Designing a minibinder for a CGNR zinc finger protein

Glycine and alanine give a binder little to grip, while glutamate and aspartate are costly to bury without a polar partner. The helical site considered here, on a CGNR zinc finger domain-containing protein from Actinomycetes, mixes both kinds with a few larger hydrophobic side chains. The problem is to cover this uneven surface without stranding its polar groups.

The target sequence is: MLFTGDTEGALAEAAGLVNTRLDGADQLETVAGLDAFLEVVPMSGERLGTVAELEAVREIRERLRAVWSAADRAEAASLVNAILRDTATTPYLTKHDALDWHLHMTEQDAPLAHRIGAESAMGLLDLIRTDNLGRLKTCAADDCEAVLVDLSRNSSKRYCDTGNCGNRANVAAYRARRRGAEQDVDR

The starting design, a 69-residue minibinder, is: PTREELEAAVRRARREFQRQPAAKRRFRERYGGPGGISERQFAEWFRLHSNVRRAFFALGRAETRLAAS

The predicted pose of the binder on its target:
């Protein structure tokens, strides 16, 4: 494990949130879509179910997406610091839900977007301060806009987890080799 | 693909997505969540989380394909 389980979970969920808007489609266009997403990312605390709450989550999503496009470590840090400044409170230690003492950056009654933003930004903070920005990648599949966090031991992950991009690339490479071999056989 | 095949794909993806949260909830009820569990149990929890995420995106893709038909 490269990071703590909480950090790796937060990073995976940040990428998951960013990927709710891909390829001209947005799974967070409605409150029902946000409800479905929150089954993916169980968050403790209050849930209002309002359009304002949805729009705030959509805004945080776009701020998080920008970290994947940062030109360097300093820009990534600046973006993450801005999110933390807007969403997090003074850090405190807490113990709840069969979890041992751990760090919290928001209250349970904080806006949902702040709880999501602070938790995601804490994961990105760890990644940046350990000099792992290169693990923030975009999918290597043609015409895929998805982002990923490469948590593989040797930093070798190239494809997103939203679908079948890795398998599609492998099939395409196999077919290209077969076409080349078929053309050469007649020579 | 026909519209009927696209509709069936949406129904399959929705059913799979709806099944995933129950499995994760059952794990949480049994072990109390990801904190304070063994590394092996955490890997299983993380796998269940990944399954829910994957099903969510598959449903979104199926719905988009149907809407474009």
């Amino acid at each position: 494990m490269l990071f703590t389980g909480d950090t790796e979970g937060a990073l995976a969920e940040a990428a998951g949130l960013v990927n709710t808007r891909l390829d001209g489609a947005d799974q967070l266009e409605t409150v029902a879509g946000l409800d479905a997403f929150l089954e993916v990312v169980p968050m403790s605390g209050e849930r209002l179910g309002t359009v304002a709450e949805l729009e705030a989550v959509r805004e945080i999503r776009e701020r998080l997406r920008a970290v994947w496009s940062a030109a360097d470590r300093a820009e990534a840090a600046s973006l993450v610091n801005a999110i933390l400044r807007d969403t997090a409170t003074t850090p405190y230690l807490t113990k709840h839900d069969a979890l041992d003492w751990h760090l919290h950056m928001t209250e349970q009654d904080a806006p949902l977007a702040h709880r999501i933003g602070a938790e995601s930004a804490m994961g990105l903070l760890d990644l940046i301060r350990t000099d792992n920005l290169g693990r923030l990648k975009t999918c290597a599949a043609d015409d895929c806009e998805a982002v990923l966090v490469d948590l593989s031991r040797n930093s070798s992950k190239r494809y997103c987890d939203t679908g079948n991009c890795g398998n599609r690339a492998n099939v395409a490479a196999y077919r290209a080799r077969r076409r080349g071999a078929e053309q050469d056989v007649d020579r | 693909p026909t519209r009927e095949e696209l509709e069936a794909a949406v129904r399959r993806a929705r059913r799979e997505f709806q099944r995933q949260p129950a499995a994760k909830r059952r794990f949480r009820e049994r072990y109390g969540g990801p904190g304070g569990i063994s590394e092996r149990q955490f890997a299983e929890w993380f796998r269940l989380h990944s399954n829910v995420r994957r099903a969510f995106f598959a449903l979104g893709r199926a719905e988009t394909r149907l809407a474009a038909s």

All structures here are computed, and the effect of each sequence change is inferred from those predictions, with nothing measured. Substitutions are always in the binder, which meets the target mainly through two helices. Each mutant is built on and compared with the working design, the best sequence so far.

The first mutant changes F to M at position 46 and V to A at position 52, both in the second helix, and is predicted to improve binding greatly. F46 only grazes target E8 and A12, and M46 is similarly light against target G9. A52 keeps the valine's contact with target V40. Flexible methionine and small alanine may let the helix settle more comfortably, but the contacts do not explain so large a gain. Both substitutions enter the working design.

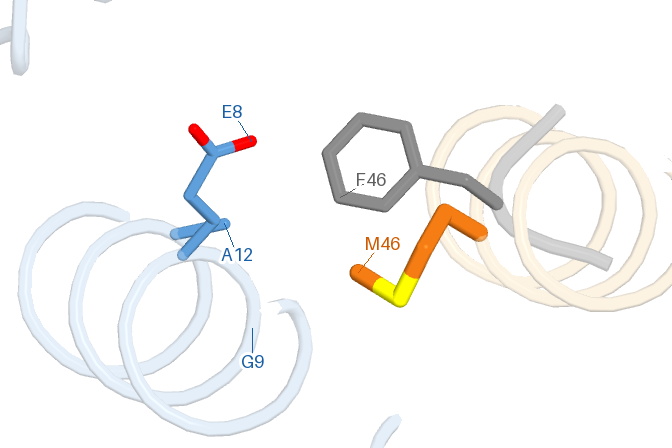
F to M at position 46 near target E8, G9 and A12, with the old side chain gray, the new one orange and target residues blue. Each close-up shows one of several predicted models, with close polar atoms joined by dashes; a bond that most other predictions lack is treated as absent in the text.

Changing H to F at position 49, in the same helix, is predicted to be helpful. The histidine lies against target V41 and P42. Phenylalanine keeps both and adds V40, while binder R53 gains a hydrogen bond to that valine's backbone. A wholly nonpolar ring probably suits these hydrophobic neighbors better than a polar imidazole. F49 is carried forward.

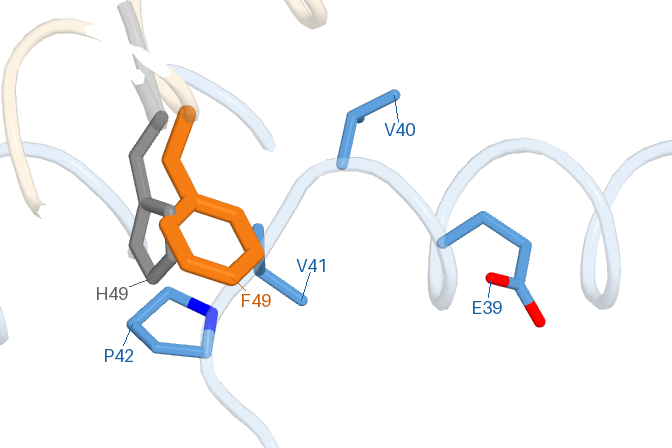
H to F at position 49, with target E39, V40, V41 and P42.

With F to V at position 56 and F to R at position 57, farther along the second helix, predicted affinity is much lower. F56 spans target T20, Q27, A36, F37 and V40, whereas valine reaches only Q27 and G33. F57 rests on target G16, N19, T20 and T162, but arginine finds no lasting partner. The binder adopts a different pose, plausibly because so much nonpolar contact disappears at once. Neither change is kept.

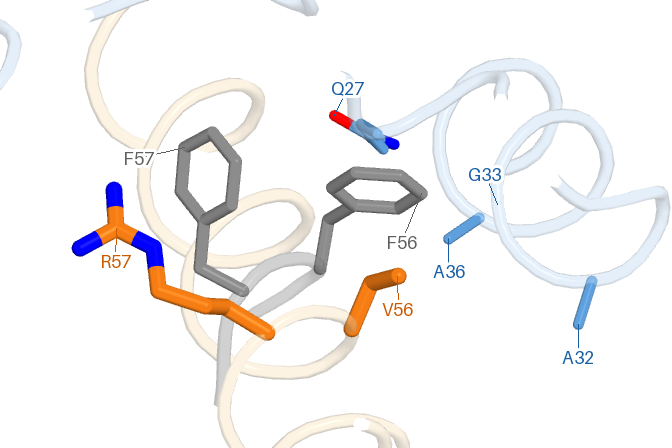
F to V at position 56 and F to R at position 57, with the old binder laid onto the new pose beside target Q27, A32, G33 and A36.

A to M at position 52 is predicted to be harmless but no help. The longer side chain meets target V40 just as alanine does, and a new salt bridge between binder K24 and target E39 brings no evident benefit. Extra bulk seems to find nothing more to hold, and A52 stays.

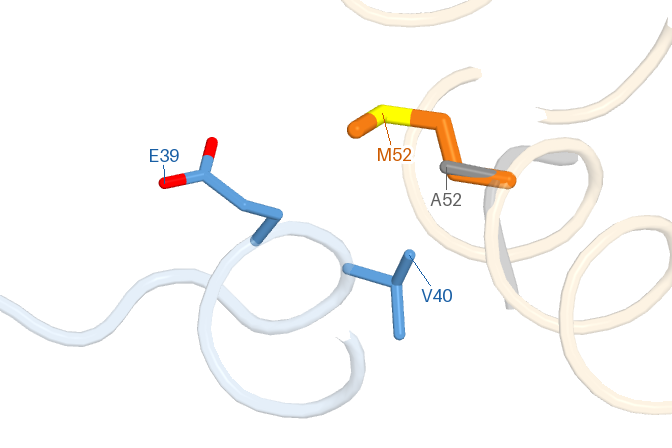
A to M at position 52, beside target E39 and V40.

Pairing K to R at position 24, in the first helix, with F to Q at position 57 is expected to hurt badly. R24 preserves the lysine's hydrogen bond to the backbone of target E39. Q57 hydrogen-bonds to target T162 and still touches N19, but gives up G16 and T20. Binder R61 gains a salt bridge with target D23, while binder R53 and R54 lose hydrogen bonds to the target backbone and F56 leaves target T20. Polar glutamine may be a poor replacement for the ring, though R24 could contribute. The pair is dropped.

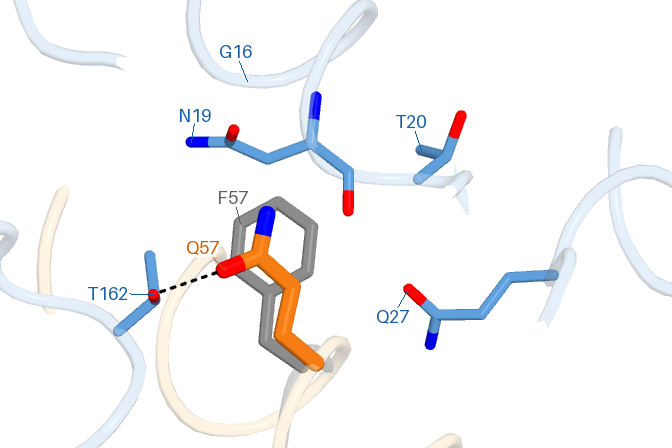
F to Q at position 57, among target G16, N19, T20, Q27 and T162.

P to V at position 21, in the first helix, together with R to K at position 61, late in the second, is predicted to stabilize the complex. Valine leans on target E39, where proline had no consistent contact in the working design. Lysine forfeits the arginine's hydrogen bond to the backbone of target T162. The pose shifts: binder R25 forms a salt bridge with target E39, K24 moves its hydrogen bond to the target V40 backbone, and binder P34 meets target G5. Removing proline restores a backbone NH and may relax the helix, but the substitutions cannot be judged separately. Both join the working design.

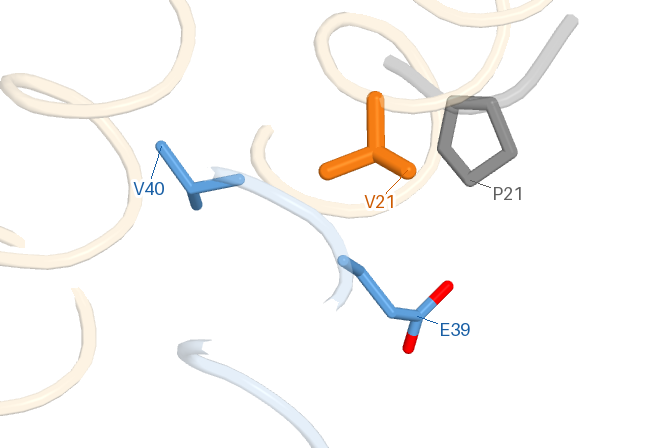
P to V at position 21, next to target E39 and V40.

Predicted affinity is higher with R to N at position 53 and F to L at position 57, a turn apart on the second helix. R53 lies against target G16, while asparagine just brushes G16 and V40. F57 now contacts target L22, T162 and G163, of which leucine retains T162. Binder R54 gains a hydrogen bond to the target D161 backbone, and F56 loses its backbone hydrogen bond to target Q27. Smaller side chains may ease crowding, although the contacts offer no clear explanation. Both are adopted.

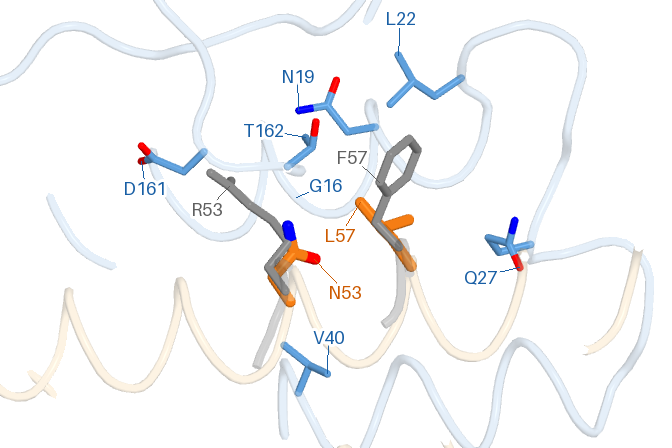
R to N at position 53 and F to L at position 57, with target G16, N19, L22, Q27, V40, D161 and T162.

Combining F to W at position 17, in the first helix, with F to V at position 49 is predicted to impair binding severely. In the working design, F17 covers target A36, E39 and V40, and F49 covers target A12, E13 and V40. The mutant cannot be placed reliably, so its contacts are unknown. Tryptophan may be too large, valine too short, or both. The phenylalanines remain.

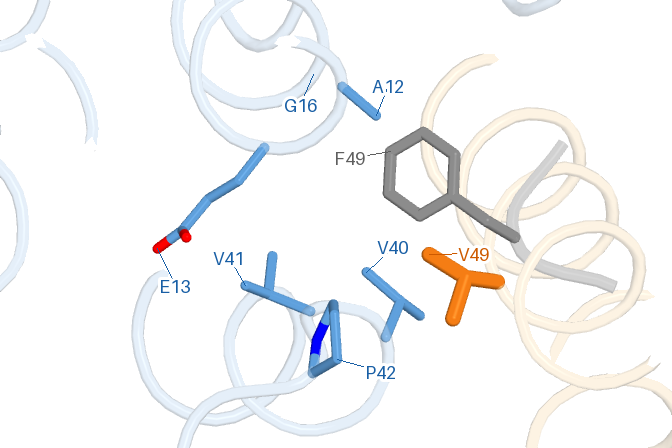
F to V at position 49, with target A12, E13, G16, V40, V41 and P42.

G to R at position 60, late in the second helix, leaves predicted affinity about the same. Glycine hardly reaches target Q27, whereas arginine lies along Q27 and G33 and hydrogen-bonds to the Q27 backbone. Meanwhile binder R25 loses its salt bridge with target E39, so gains and losses may cancel. The working design keeps glycine.

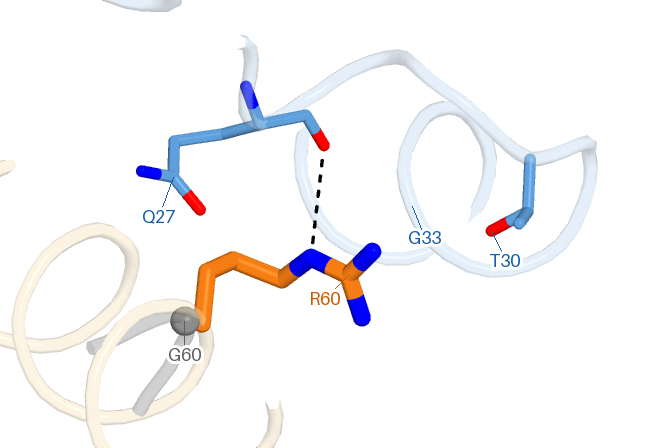
G to R at position 60, near target Q27, T30 and G33.

R to V at position 54, in the second helix, is predicted to be neutral. Arginine hydrogen-bonds to the target D161 backbone and touches G163, and valine trades these for contact with target T162. That hydrogen bond appears dispensable, perhaps because water competes for it. The substitution is not taken up.

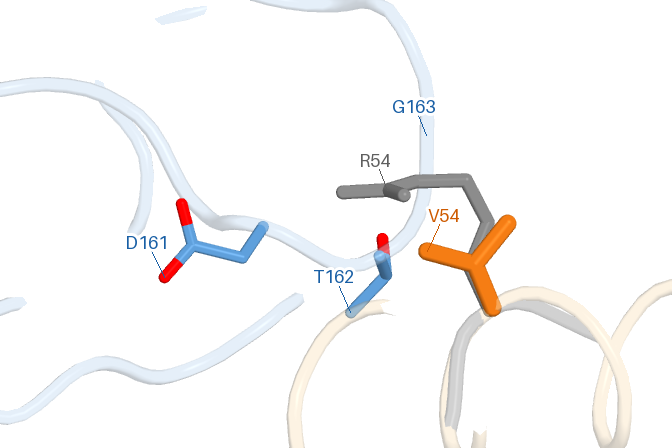
R to V at position 54, beside target D161, T162 and G163.

Restoring two starting residues, V to P at position 21 and N to R at position 53, is predicted to destabilize the complex sharply. Proline touches target E39 as valine does. Arginine, far longer than asparagine, hydrogen-bonds to the backbone of target N19, T20, L22 and A25. But the pose shifts, binder F17 loses target E39 and V40, and the R25 salt bridge breaks. The new hydrogen bonds seem not to repay the first helix's losses, whichever substitution causes them. V21 and N53 stay.

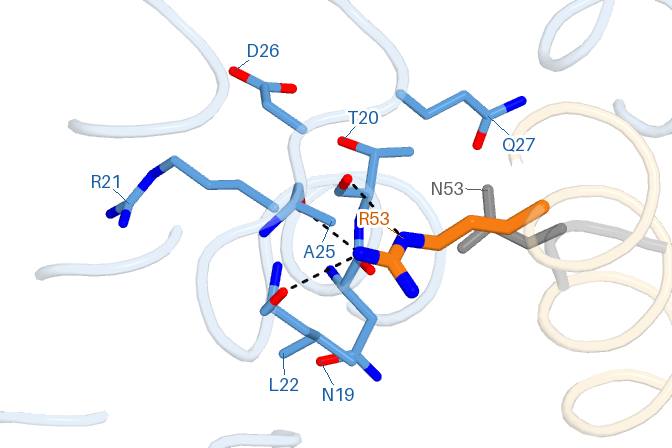
N to R at position 53, with the old binder laid onto the new pose by target N19, T20, R21, L22, A25, D26 and Q27.

E to Q at position 39 and F to Y at position 56, both in the binder's second helix, are expected neither to help nor to hurt. Glutamine touches target M1 as glutamate does. Tyrosine keeps all the phenylalanine's neighbors, adding a hydrogen bond to the target G33 backbone and another from its own backbone to target Q27. Preserving the ring is probably what makes this tolerable. The working design is unchanged.

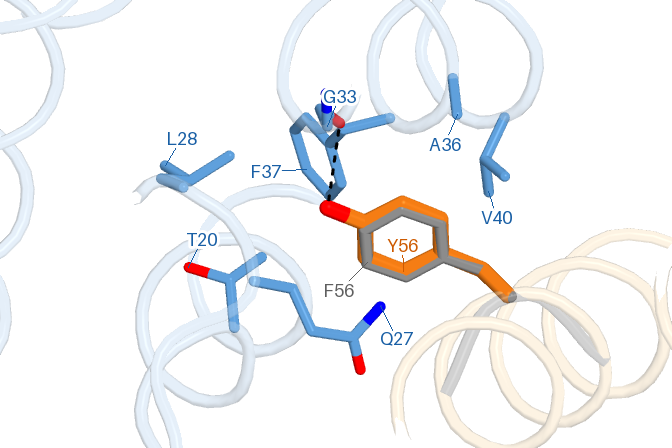
F to Y at position 56, among target T20, Q27, L28, G33, A36, F37 and V40.

A mutant with K to F at position 24 and F to H at position 42, early in the second helix, shows little change in predicted affinity. F24 skims target V40 and P42, giving up the lysine's hydrogen bond to the V40 backbone. H42 stays against target M1 and G5 and turns the phenylalanine's contact with E8 into a hydrogen bond. A flat, polar ring seems adequate beside this acidic residue. Neither substitution is retained.

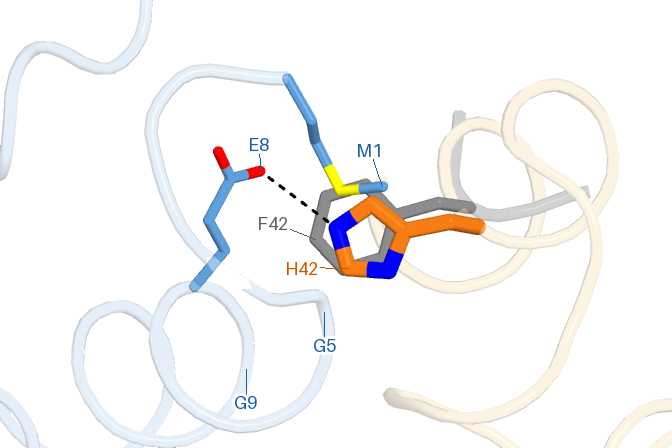
F to H at position 42, with target M1, G5, E8 and G9.

F to D at position 17 is predicted to be very harmful. The ring that covered target A36, E39 and V40 is gone, and no dependable binding geometry emerges. Aspartate likely both uncovers the nonpolar patch and repels target E39. Because this substitution is made alone, it points directly to the importance of F17, which is kept.

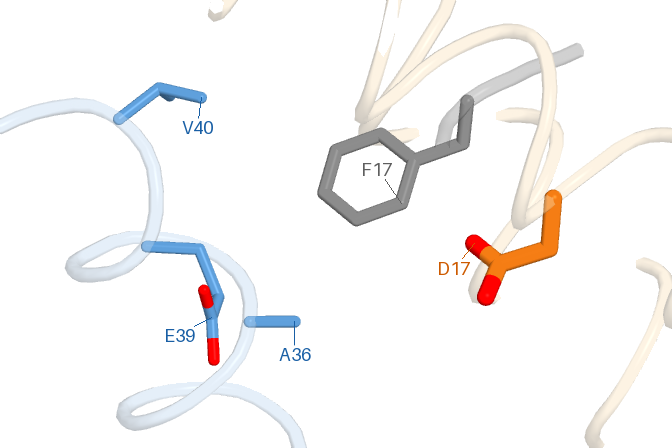
F to D at position 17, with target A36, E39 and V40.

F to E at position 42 with L to A at position 57 gives a much lower predicted affinity. Glutamate retains target M1 but loses G5 and E8, and alanine only grazes target Q27 and T162, where leucine rested against T162. Binder P34 and W45 leave target G9, and binder G35 loses its hydrogen bond to target D6, despite new hydrogen bonds elsewhere. Repulsion near target E8 and lost bulk at position 57 are both plausible causes. The mutant is set aside.

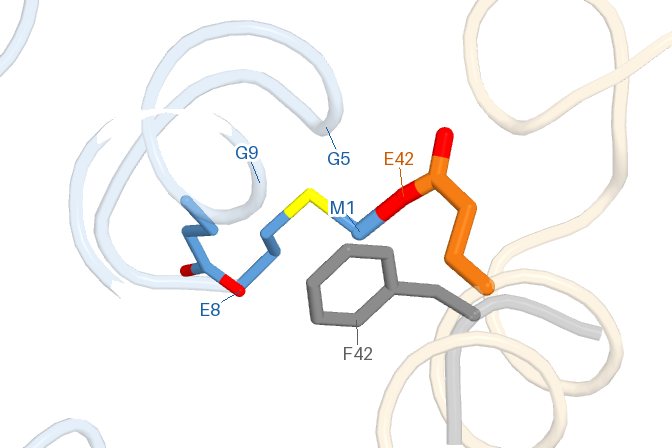
F to E at position 42, with target M1, G5, E8 and G9.

The best design overall carries V21, M46, A52, F49, N53, L57 and K61. It has a confidently modelled interface and is predicted to bind far better than the start.

Its sequence is: PTREELEAAVRRARREFQRQVAAKRRFRERYGGPGGISERQFAEWMRLFSNANRAFLALGKAETRLAAS

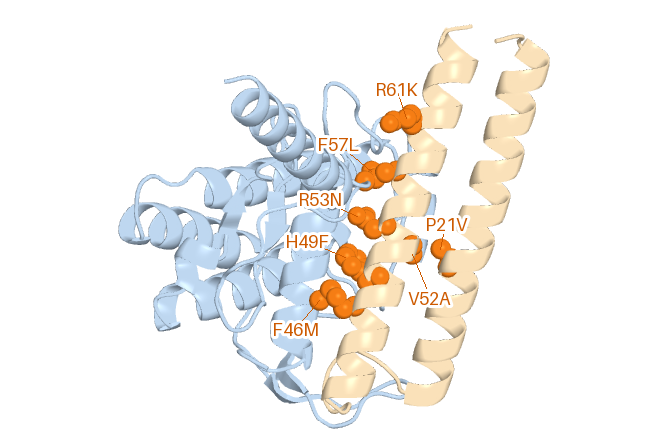
The final complex, with the target pale blue, the binder pale orange and side chains that differ from the start as orange spheres.

For this target, the predictions favor aromatic rings gathered around target V40: phenylalanine at binder positions 17 and 49, and phenylalanine or tyrosine at 56. Position 42 accepts phenylalanine or histidine against target M1 and G5, while W45 and M46 cover target G9, E13 and A12. Alanine suffices at 52. Valine at 21, asparagine at 53 and leucine at 57 are favored as parts of paired changes, and positions 24, 54 and 60 appear permissive.

The clearest thing to avoid is aspartate at 17, beside target E39. With less certainty, since each came with another substitution, the predictions also argue against glutamate at 42, tryptophan at 17, valine at 49 or 56, and a polar or tiny side chain at 57. They give little reason to pursue extra hydrogen bonds at the expense of nonpolar contact.